User: The target is the bacterial Activator of Hsp90 ATPase homolog 1-like protein.

Target sequence: MTPTGLTQDAGWEMGVRKTVPAPLPQVWDFLIGEGLPLWLGETALGTRRRDQYETADGTRGEIRSFHPHERIRLTWEPQDWDHDSILQITLMQVQAGTTIGFHQEHLASAAEREKMLDHWHDVADRIAAALGKRRTR

Starting antibody Fv, numbered sequentially along each chain: VH: EVQLVESGGGLVQPGGSLRLSCAASGFTISDYAMHWVRQAPGKGLEWVAKIRSGKSNTYYADSVKGRFTISADTSKNTAYLQMNSLRAEDTAVYYCSRSRGFSGDYRLDYWGQGTLVTVSS VL: DIQMTQSPSSLSASVGDRVTITCRASQDISYNVAWYQQKPGKAPKLLIYSAFVLKSGVPSRFSGSRSGTDFTLTISSLQPEDFATYYCQQSRGNKSFTFGQGTKVEIK

Modelled complex:
Amino acid sequence: MTPTGLTQDAGWEMGVRKTVPAPLPQVWDFLIGEGLPLWLGETALGTRRRDQYETADGTRGEIRSFHPHERIRLTWEPQDWDHDSILQITLMQVQAGTTIGFHQEHLASAAEREKMLDHWHDVADRIAAALGKRRTR
Amino acid sequence: EVQLVESGGGLVQPGGSLRLSCAASGFTISDYAMHWVRQAPGKGLEWVAKIRSGKSNTYYADSVKGRFTISADTSKNTAYLQMNSLRAEDTAVYYCSRSRGFSGDYRLDYWGQGTLVTVSS
Amino acid sequence: DIQMTQSPSSLSASVGDRVTITCRASQDISYNVAWYQQKPGKAPKLLIYSAFVLKSGVPSRFSGSRSGTDFTLTISSLQPEDFATYYCQQSRGNKSFTFGQGTKVEIK
């Protein structure tokens, strides 16, 4: 058996899930709009395969797939890394609201996986907090 | 468990130099961005410099650009601020802090106690 | 650079009062705002980040909100330990970080 988080085909990988008490369309619109800086960074994110992005803090990548209200898959390379990874965001409607999944593949080591687990847990918590607040226009 | 300890402050004449150190424990500095923030006596907080982990990416406030250099030694888990061409207005308590090194919120979640730099004739 | 205009510069309040402190960003900074508390002779402490999120261990009487480029720290019922100076901070894109001027909360 391979160690937890290591696969034969994808290298080191991790998953984080968070359920938020908000309807799926609202969560999706948040993630691709106002909430984009919380999980990806400040950028204009395209929606077509191979559309490239770079965030204000220097994270780079390209879109691999983009399915509204369902899933975004993109490459993800922070400025200080020497390799890219694959990040996938998924939404699933559940009774309590919407479950947001963060899944990341092609991590370089168990140590990098631990850092990414901490990172995506923090991101998920920040998204949940933002969506839990009453918004004023 | 997370601790940041600044050192190297003191009295220096205008035009002089000082090197501040920030020894970190309870975390690995290469996983974070390290910051210096200063506070002149009786005044507010002013961000000074940041070094992003991994590739030694640095950023500076305009007030110190060209005079100050932030650096890090990951083998010693220590960040540094080299301050050259010091001016009276650089007189302040200098705090070391950290933020996450990835995209998203760059909050300063832990701070050191600070080290006083006095620039006076 | 992005300016953070914090108001008021000081206020006097009694224990139990609701206190509101505001910061206005000079341009859109999304959710990139943190709030800090500083007592005399001490380092600042993080209270709130991403405009809304309480740091672990911060009492629930503290809250943050956002309306466009206006950000607010609220203390719902002021306690004796809350007399301090409060700062907002922006960190758009991790290249520039600016603090508000600070708000000193004093006992009335």
């Amino acid at each position: 058996m391979t160690p937890t988080g290591l696969t034969q085909d994808a290298g080191w990988e991790m998953g984080v899930r968070k359920t938020v008490p908000a309807p799926l369309p609202q969560v999706w619109d948040f993630l691709i709009g106002e909430g984009l800086p919380l999980w990806l960074g400040e950028t204009a994110l395209g929606t077509r395969r191979r559309d490239q992005y770079e965030t204000a803090d220097g994270t780079r990548g390209e879109i691999r797939s983009f399915h509204p209200h369902e899933r975004i898959r993109l490459t993800w390379e922070p400025q200080d890394w020497d390799h890219d990874s694959i990040l996938q965001i998924t939404l699933m409607q559940v009774q309590a609201g919407t479950t947001i999944g963060f899944h990341q593949e092609h991590l370089a080591s168990a140590a990098e996986r631990e850092k990414m687990l901490d990172h995506w847990h923090d991101v998920a918590d920040r998204i949940a907090a933002a969506l839990g607040k009453r918004r004023t226009r | 468990e997370v601790q940041l300890v600044e050192s190297g402050g003191g009295l220096v004449q205008p035009g002089g130099s000082l090197r501040l150190s920030c020894a970190a424990s309870g975390f690995t500095i290469s996983d974070y961005a390290m910051h210096w923030v200063r506070q002149a006596p009786g005044k507010g907080l002013e961000w000074v410099a940041k070094i992003r982990s991994g590739k030694s990416n640095t950023y500076y406030a305009d007030s110190v650009k060209g005079r100050f250099t932030i650096s890090a030694d990951t083998s010693k888990n220590t960040a540094y601020l080299q301050m050259n061409s010091l001016r009276a207005e650089d007189t302040a308590v200098y705090y070391c802090s950290r933020s996450r090194g990835f995209s998203g919120d760059y909050r300063l979640d832990y701070w050191g106690q600070g080290t006083l730099v006095t620039v006076s004739s | 650079d992005i300016q953070m205009t914090q108001s008021p510069s000081s206020l006097s309040a009694s224990v139990g009062d609701r206190v509101t402190i505001t910061c206005r960003a000079s341009q859109d900074i999304s959710y990139n705002v943190a709030w800090y508390q500083q007592k005399p002779g001490k380092a600042p402490k993080l209270l709130i980040y991403s405009a809304f999120v309480l740091k672990s261990g911060v009492p629930s009487r503290f809250s943050g909100s956002r309306s466009g480029t206006d950000f607010t720290l609220t203390i719902s019922s002021l306690q004796p330990e809350d007399f301090a100076t409060y700062y907002c901070q922006q960190s758009r894109g991790n290249k520039s970080f600016t603090f508000g001027q600070g708000t000193k909360v004093e006992i009335k």

Advisor: All the structures and outcomes discussed here are computed predictions, not laboratory measurements.

User: What does light N32Y do? The asparagine, in CDR-L1, has no steady contact with the target.

Advisor: The predicted effect is negative. The mutant has no reliably modelled pose, so the cause is uncertain, though a bulky ring may not fit here. The starting design remains the parent.

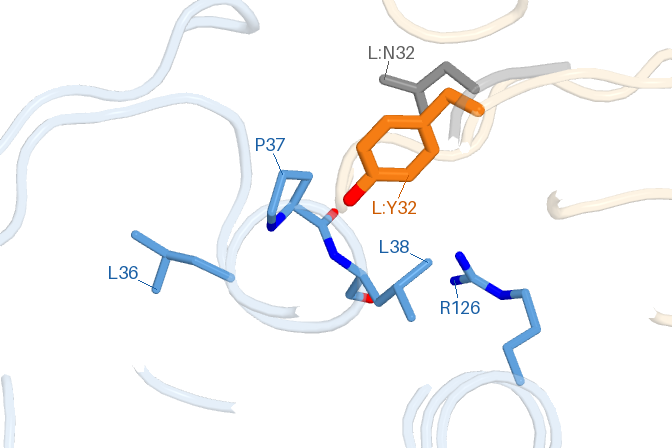
Light N32Y overlaid on the parent's pose near target Pro37 and Leu38, with the old side chain gray, the new one orange and target residues blue. Throughout, dashed lines are the polar contacts of just the one model drawn; the text counts only contacts that most of the models share.

User: And heavy R107H, in CDR-H3?

Advisor: Arg107 forms a salt bridge with target Asp122, while lying near the like charge of target Arg126. The substitution is expected to hurt, and the binding geometry becomes uncertain. Histidine, shorter and mostly neutral, probably cannot maintain the bridge.

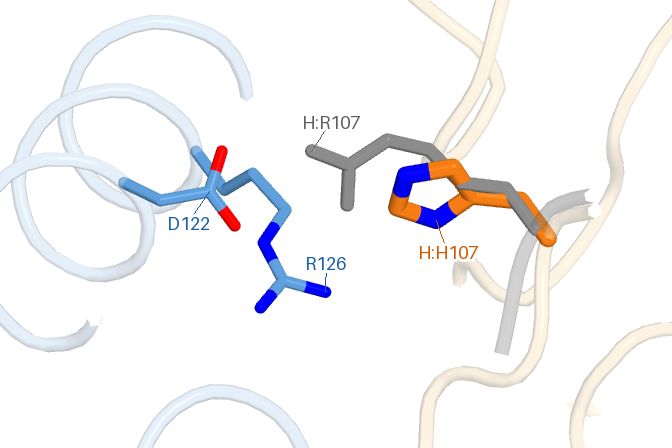
Heavy R107H beside target Asp122 and Arg126.

User: Light Tyr49, a framework residue, lies against target Arg126. What happens with Y49E?

Advisor: Its predicted effect is negative, and no dependable pose emerges. Glutamate could in principle pair with arginine, but the broad aromatic surface it replaces may matter more.

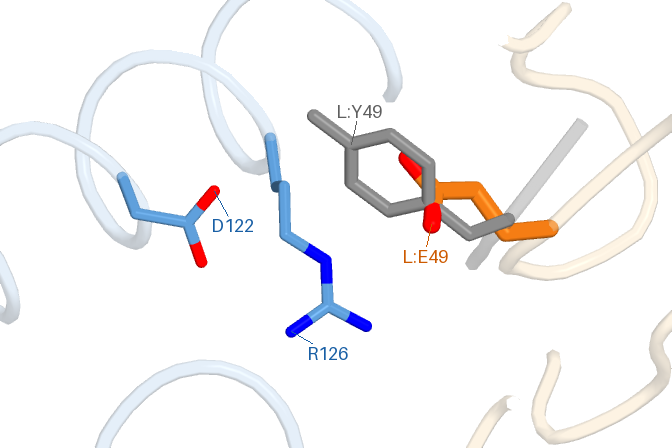
Light Y49E with target Asp122 and Arg126.

User: What about heavy N57I? This CDR-H2 asparagine only grazes target Gln79.

Advisor: That is expected to help greatly. Ile57 rests against target Gln79 and Asp80, and heavy Arg52 gains a salt bridge with Asp80. The branched hydrocarbon probably fits against this target loop more snugly, which may also steady the neighboring charge pair. This mutant becomes the parent.

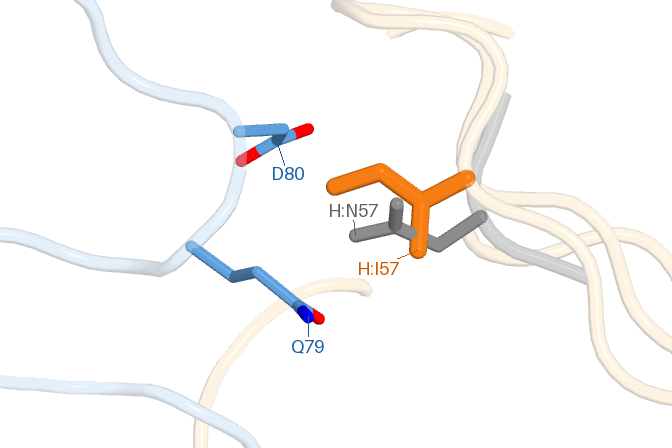
Heavy N57I next to target Gln79 and Asp80.

User: How does light N32Y fare in this parent, where Asn32 still lacks a steady contact?

Advisor: The predicted effect is strongly negative, again without a trustworthy pose. The heavy-chain substitution does not seem to make tyrosine any easier to accommodate.

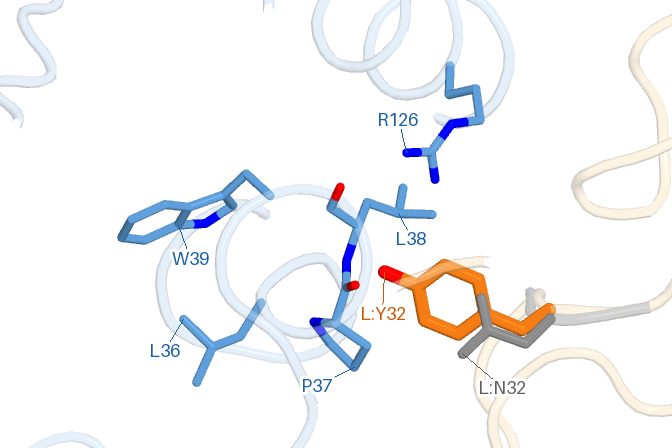
Light N32Y superimposed on the parent's pose, near target Pro37, Leu38 and Trp39.

User: Take light F52V, in CDR-L2. The phenylalanine touches Ala129, Ala130 and Lys133 on a target helix.

Advisor: Here the predicted effect is positive. Val52 keeps Ala129 and Lys133. Elsewhere, heavy Phe102 gains contact with target Lys115, while light Tyr31 loses its hydrogen bond to target Glu34. The contacts do not clearly explain the gain, but a compact side chain may sit more easily against the helix. F52V joins N57I in the parent.

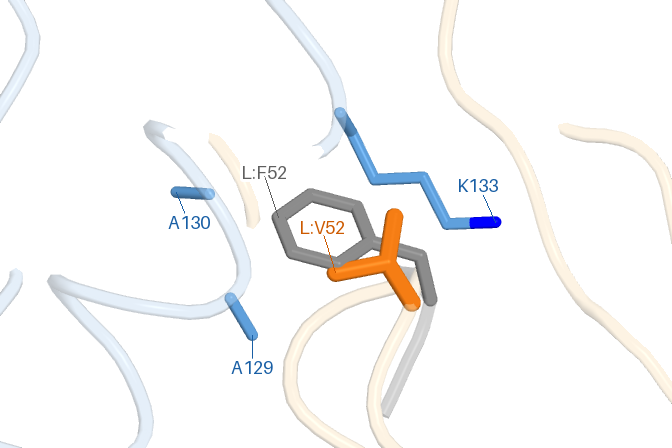
Light F52V with target Ala129, Ala130 and Lys133.

User: Light Asn32 now brushes target Pro37 and Leu38. What does N32Y do in this setting?

Advisor: It is expected to hurt badly. Tyr32 does lie against target Pro37 and hydrogen-bonds to its backbone. However, light Ser30 loses its hydrogen bond to the backbone of target Glu34, and heavy Ile57 and Phe102 lose contact with target Asp80 and Lys115, respectively. The ring may nudge the whole antibody out of position, which would fit its poor showing in all three parents.

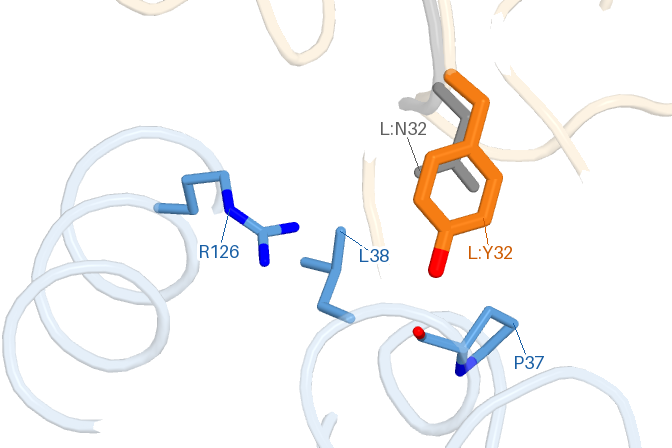
Light N32Y near target Pro37, Leu38 and Arg126.

User: Light Ser50, in CDR-L2, sits against target Arg126. What about S50I?

Advisor: A large negative effect is predicted, and the mutant cannot be placed on the target with confidence. The space beside the arginine may be too tight or too polar for isoleucine.

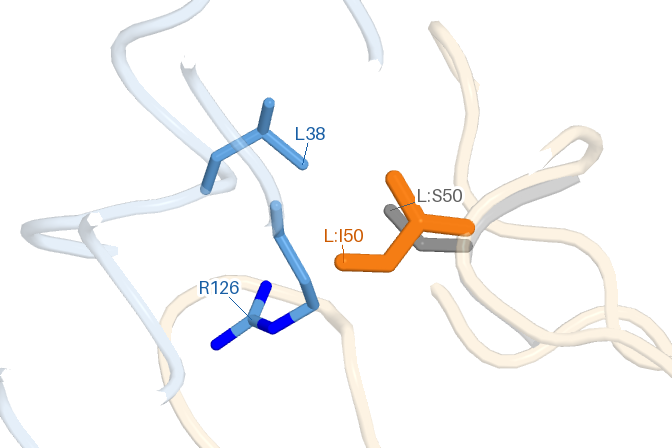
Light S50I laid over the parent's pose, with target Leu38 and Arg126.

User: What does heavy D105Q change?

Advisor: In the parent, this CDR-H3 aspartate touches target Arg126 and forms a salt bridge with it, but also lies near the like-charged target Asp122. Glutamine is expected to hurt considerably, and it leaves the pose unresolved. Losing the attraction to Arg126 probably costs more than relieving the repulsion saves.

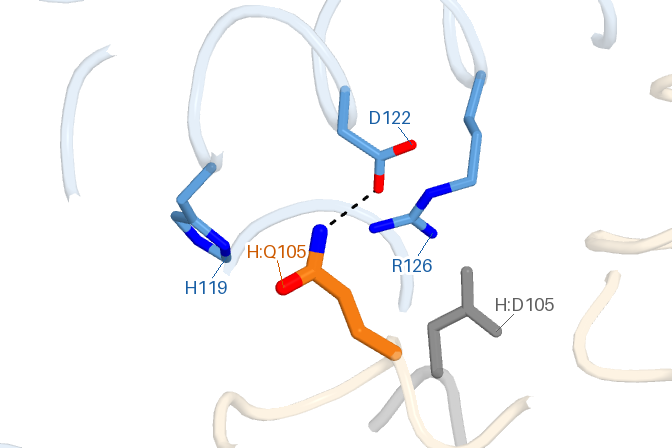
Heavy D105Q among target His119, Asp122 and Arg126.

User: And heavy S103P, in the same loop? The serine makes only glancing contact with target Leu40, Asp57 and His119.

Advisor: The predicted effect is negative. Pro103 reaches target Trp76 and Pro78, and the backbone of heavy Gly104 gains a hydrogen bond to target Arg126. But heavy Arg100 loses its salt bridges to target Asp118 and Asp122. Proline's rigid backbone may reshape CDR-H3 at the expense of those pairs.

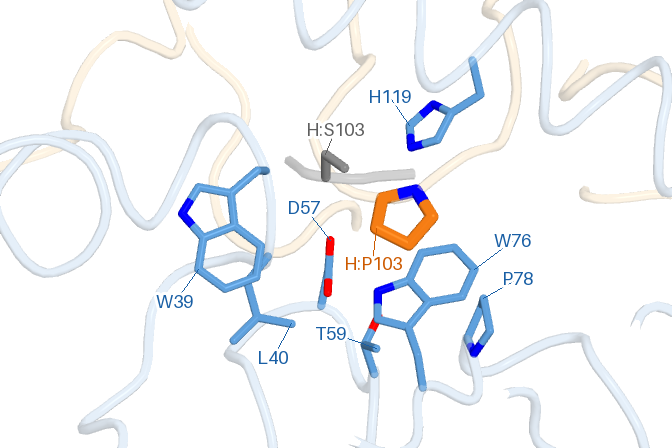
Heavy S103P with target Leu40, Asp57, Trp76, Pro78 and His119.

User: Heavy Gly54, in CDR-H2, scarcely reaches target Asp80. How does G54K do?

Advisor: It is expected to help. Lys54 lies against Asp80, although heavy Phe102 gives up its contact with target Lys115. The lysine adds surface where glycine has no side chain, and its positive charge plausibly suits the acidic loop, even though it makes no salt bridge in the model. The parent now carries G54K too.

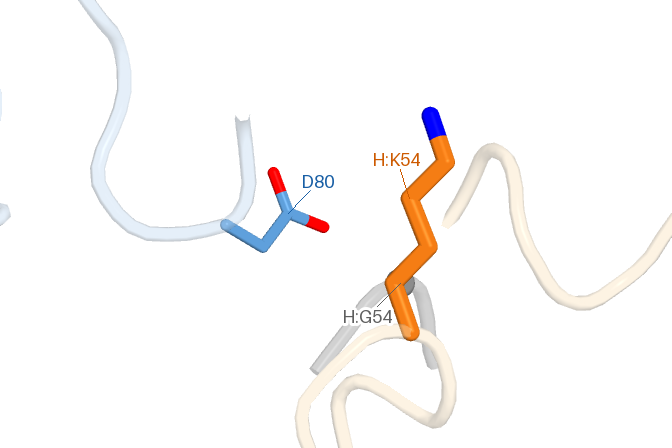
Heavy G54K beside target Asp80.

User: In this parent, light Tyr49 touches target Asp122 and Arg126 and hydrogen-bonds to Asp122. What happens with Y49R?

Advisor: The predicted effect is strongly negative, with no reliable pose to inspect. Arginine might pair with Asp122, but it would also put a positive charge beside Arg126. With glutamate also unfavorable, neither charge appears to replace the ring.

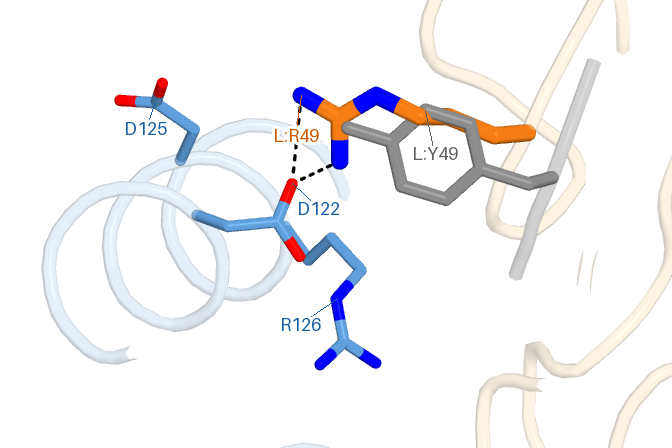
Light Y49R near target Asp122, Asp125 and Arg126.

User: What if that same tyrosine becomes leucine, in light Y49L?

Advisor: This is also expected to hurt substantially. Leu49 still touches target Arg126 but loses Asp122, hydrogen bond included. Farther away, heavy Arg52 loses its close fit against target Asp80, and heavy Tyr106 its hydrogen bond to target Asp57. Together, the three replacements suggest that tyrosine suits this site by offering both a flat ring for the arginine and a hydroxyl for the aspartate.

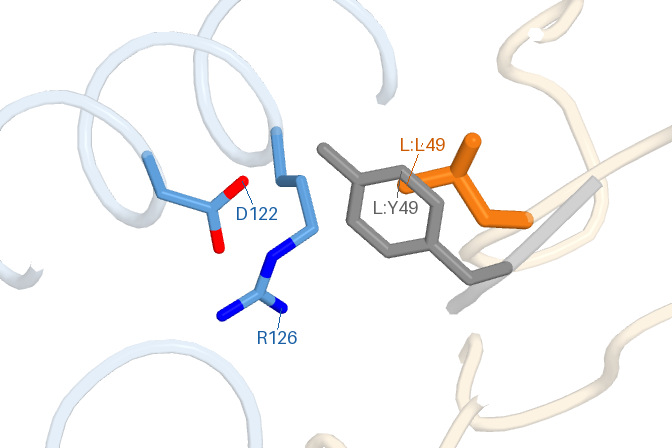
Light Y49L with target Asp122 and Arg126.

User: Light Arg92, in CDR-L3, lies against target Glu42 and forms a salt bridge with it. What about R92E?

Advisor: A negative effect is predicted. Glu92 hardly contacts Glu42, and although light Tyr31 gains contact with target Glu34, that does not compensate. Turning an attractive charge pair into two acids is the likely cause.

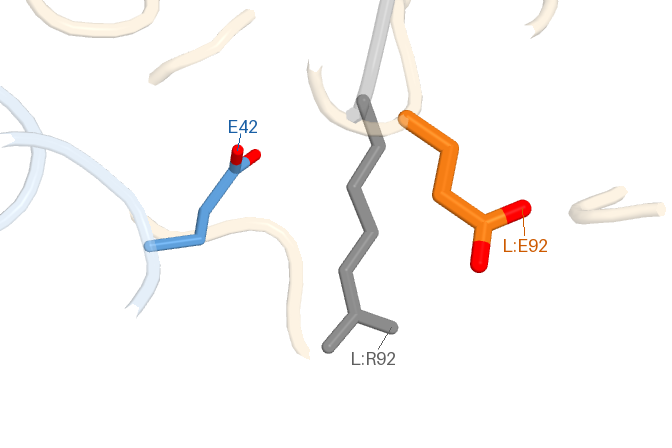
Light R92E next to target Glu42.

User: How about heavy D31Y? This CDR-H1 aspartate touches target Lys115 through a salt bridge.

Advisor: The substitution is expected to hurt. Tyr31 stays against the lysine, heavy Tyr32 gains a hydrogen bond to it, and heavy Ser103 picks up target Leu40. The salt bridge is gone, however, and these neutral contacts seem to be worth less.

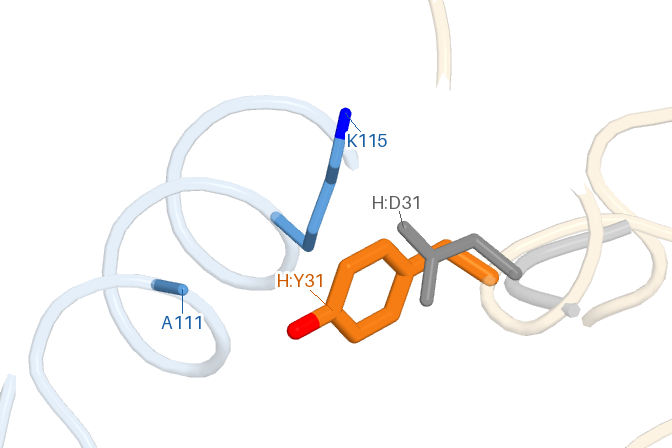
Heavy D31Y with target Ala111 and Lys115.

User: Light Tyr31, in CDR-L1, nestles against target Phe30, Leu38 and Ala130. What does Y31L do?

Advisor: Its predicted effect is large and negative. Of those partners, Leu31 keeps only Leu38. Light Ser50 and Val52 lose target Arg126 and Ala129, respectively, while light Val53 gains Ala129 and heavy Ser103 gains target Trp39. Leucine is probably too short to span this hydrophobic patch, letting the surrounding contacts shift.

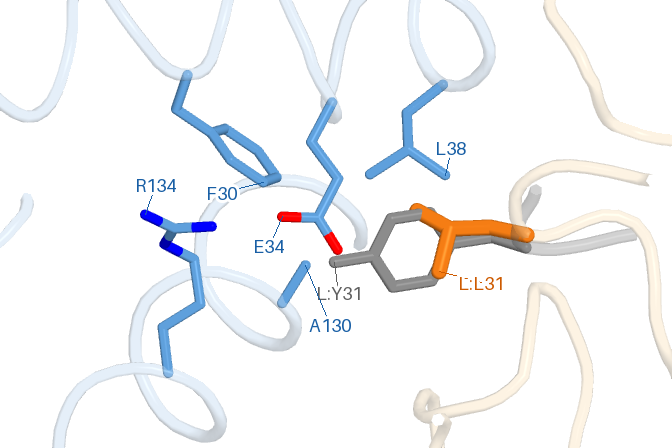
Light Y31L among target Phe30, Glu34, Leu38, Ala130 and Arg134.

User: Which design is best overall?

Advisor: It is the one combining heavy N57I, heavy G54K and light F52V. Relative to the start, the predicted effect is strongly positive, and the interface is modelled with confidence.

Final sequence: VH: EVQLVESGGGLVQPGGSLRLSCAASGFTISDYAMHWVRQAPGKGLEWVAKIRSKKSITYYADSVKGRFTISADTSKNTAYLQMNSLRAEDTAVYYCSRSRGFSGDYRLDYWGQGTLVTVSS VL: DIQMTQSPSSLSASVGDRVTITCRASQDISYNVAWYQQKPGKAPKLLIYSAVVLKSGVPSRFSGSRSGTDFTLTISSLQPEDFATYYCQQSRGNKSFTFGQGTKVEIK

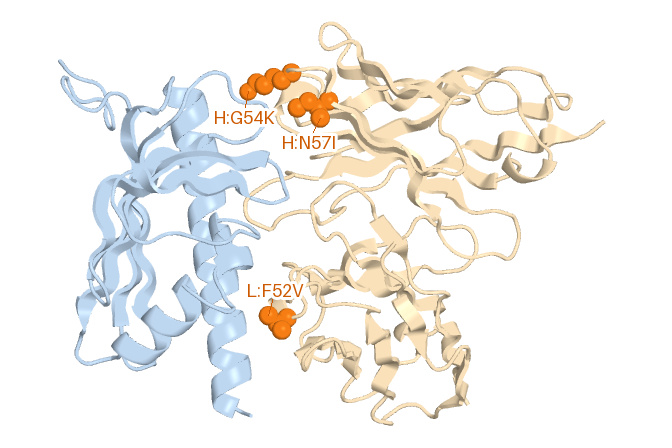
The whole final complex, with the target pale blue, the antibody pale orange and the side chains that differ from the start as orange spheres.

User: So what does this target want from a binder?

Advisor: At the target's Gln79 and Asp80, the predictions favor a close-fitting, positively charged CDR-H2, with hydrophobic heavy Ile57 alongside heavy Arg52, Lys54 and Lys55.

Around target Asp122 and Arg126, they favor tyrosine at light 49, a small serine at light 50, arginine at heavy 107 and aspartate at heavy 105, although the final model lacks that aspartate's salt bridge. Complementary charges are also preferred at heavy Asp31, facing target Lys115, and light Arg92, facing target Glu42.

The hydrophobic patch at target Phe30 and Leu38 suits the ring of light Tyr31, whereas the helix surface at Ala129 and Lys133 prefers valine to phenylalanine at light 52. Heavy Phe102 lies against target Trp76, Pro78, Met116 and His119, and heavy Tyr106 hydrogen-bonds to target Asp57, but no mutant tests either residue.

The predictions argue against tyrosine at light 32, isoleucine at light 50, proline at heavy 103, replacing either light Tyr31 or Tyr49, and neutralizing or reversing the paired charges. A new local contact tends not to pay when established contacts are lost across the interface.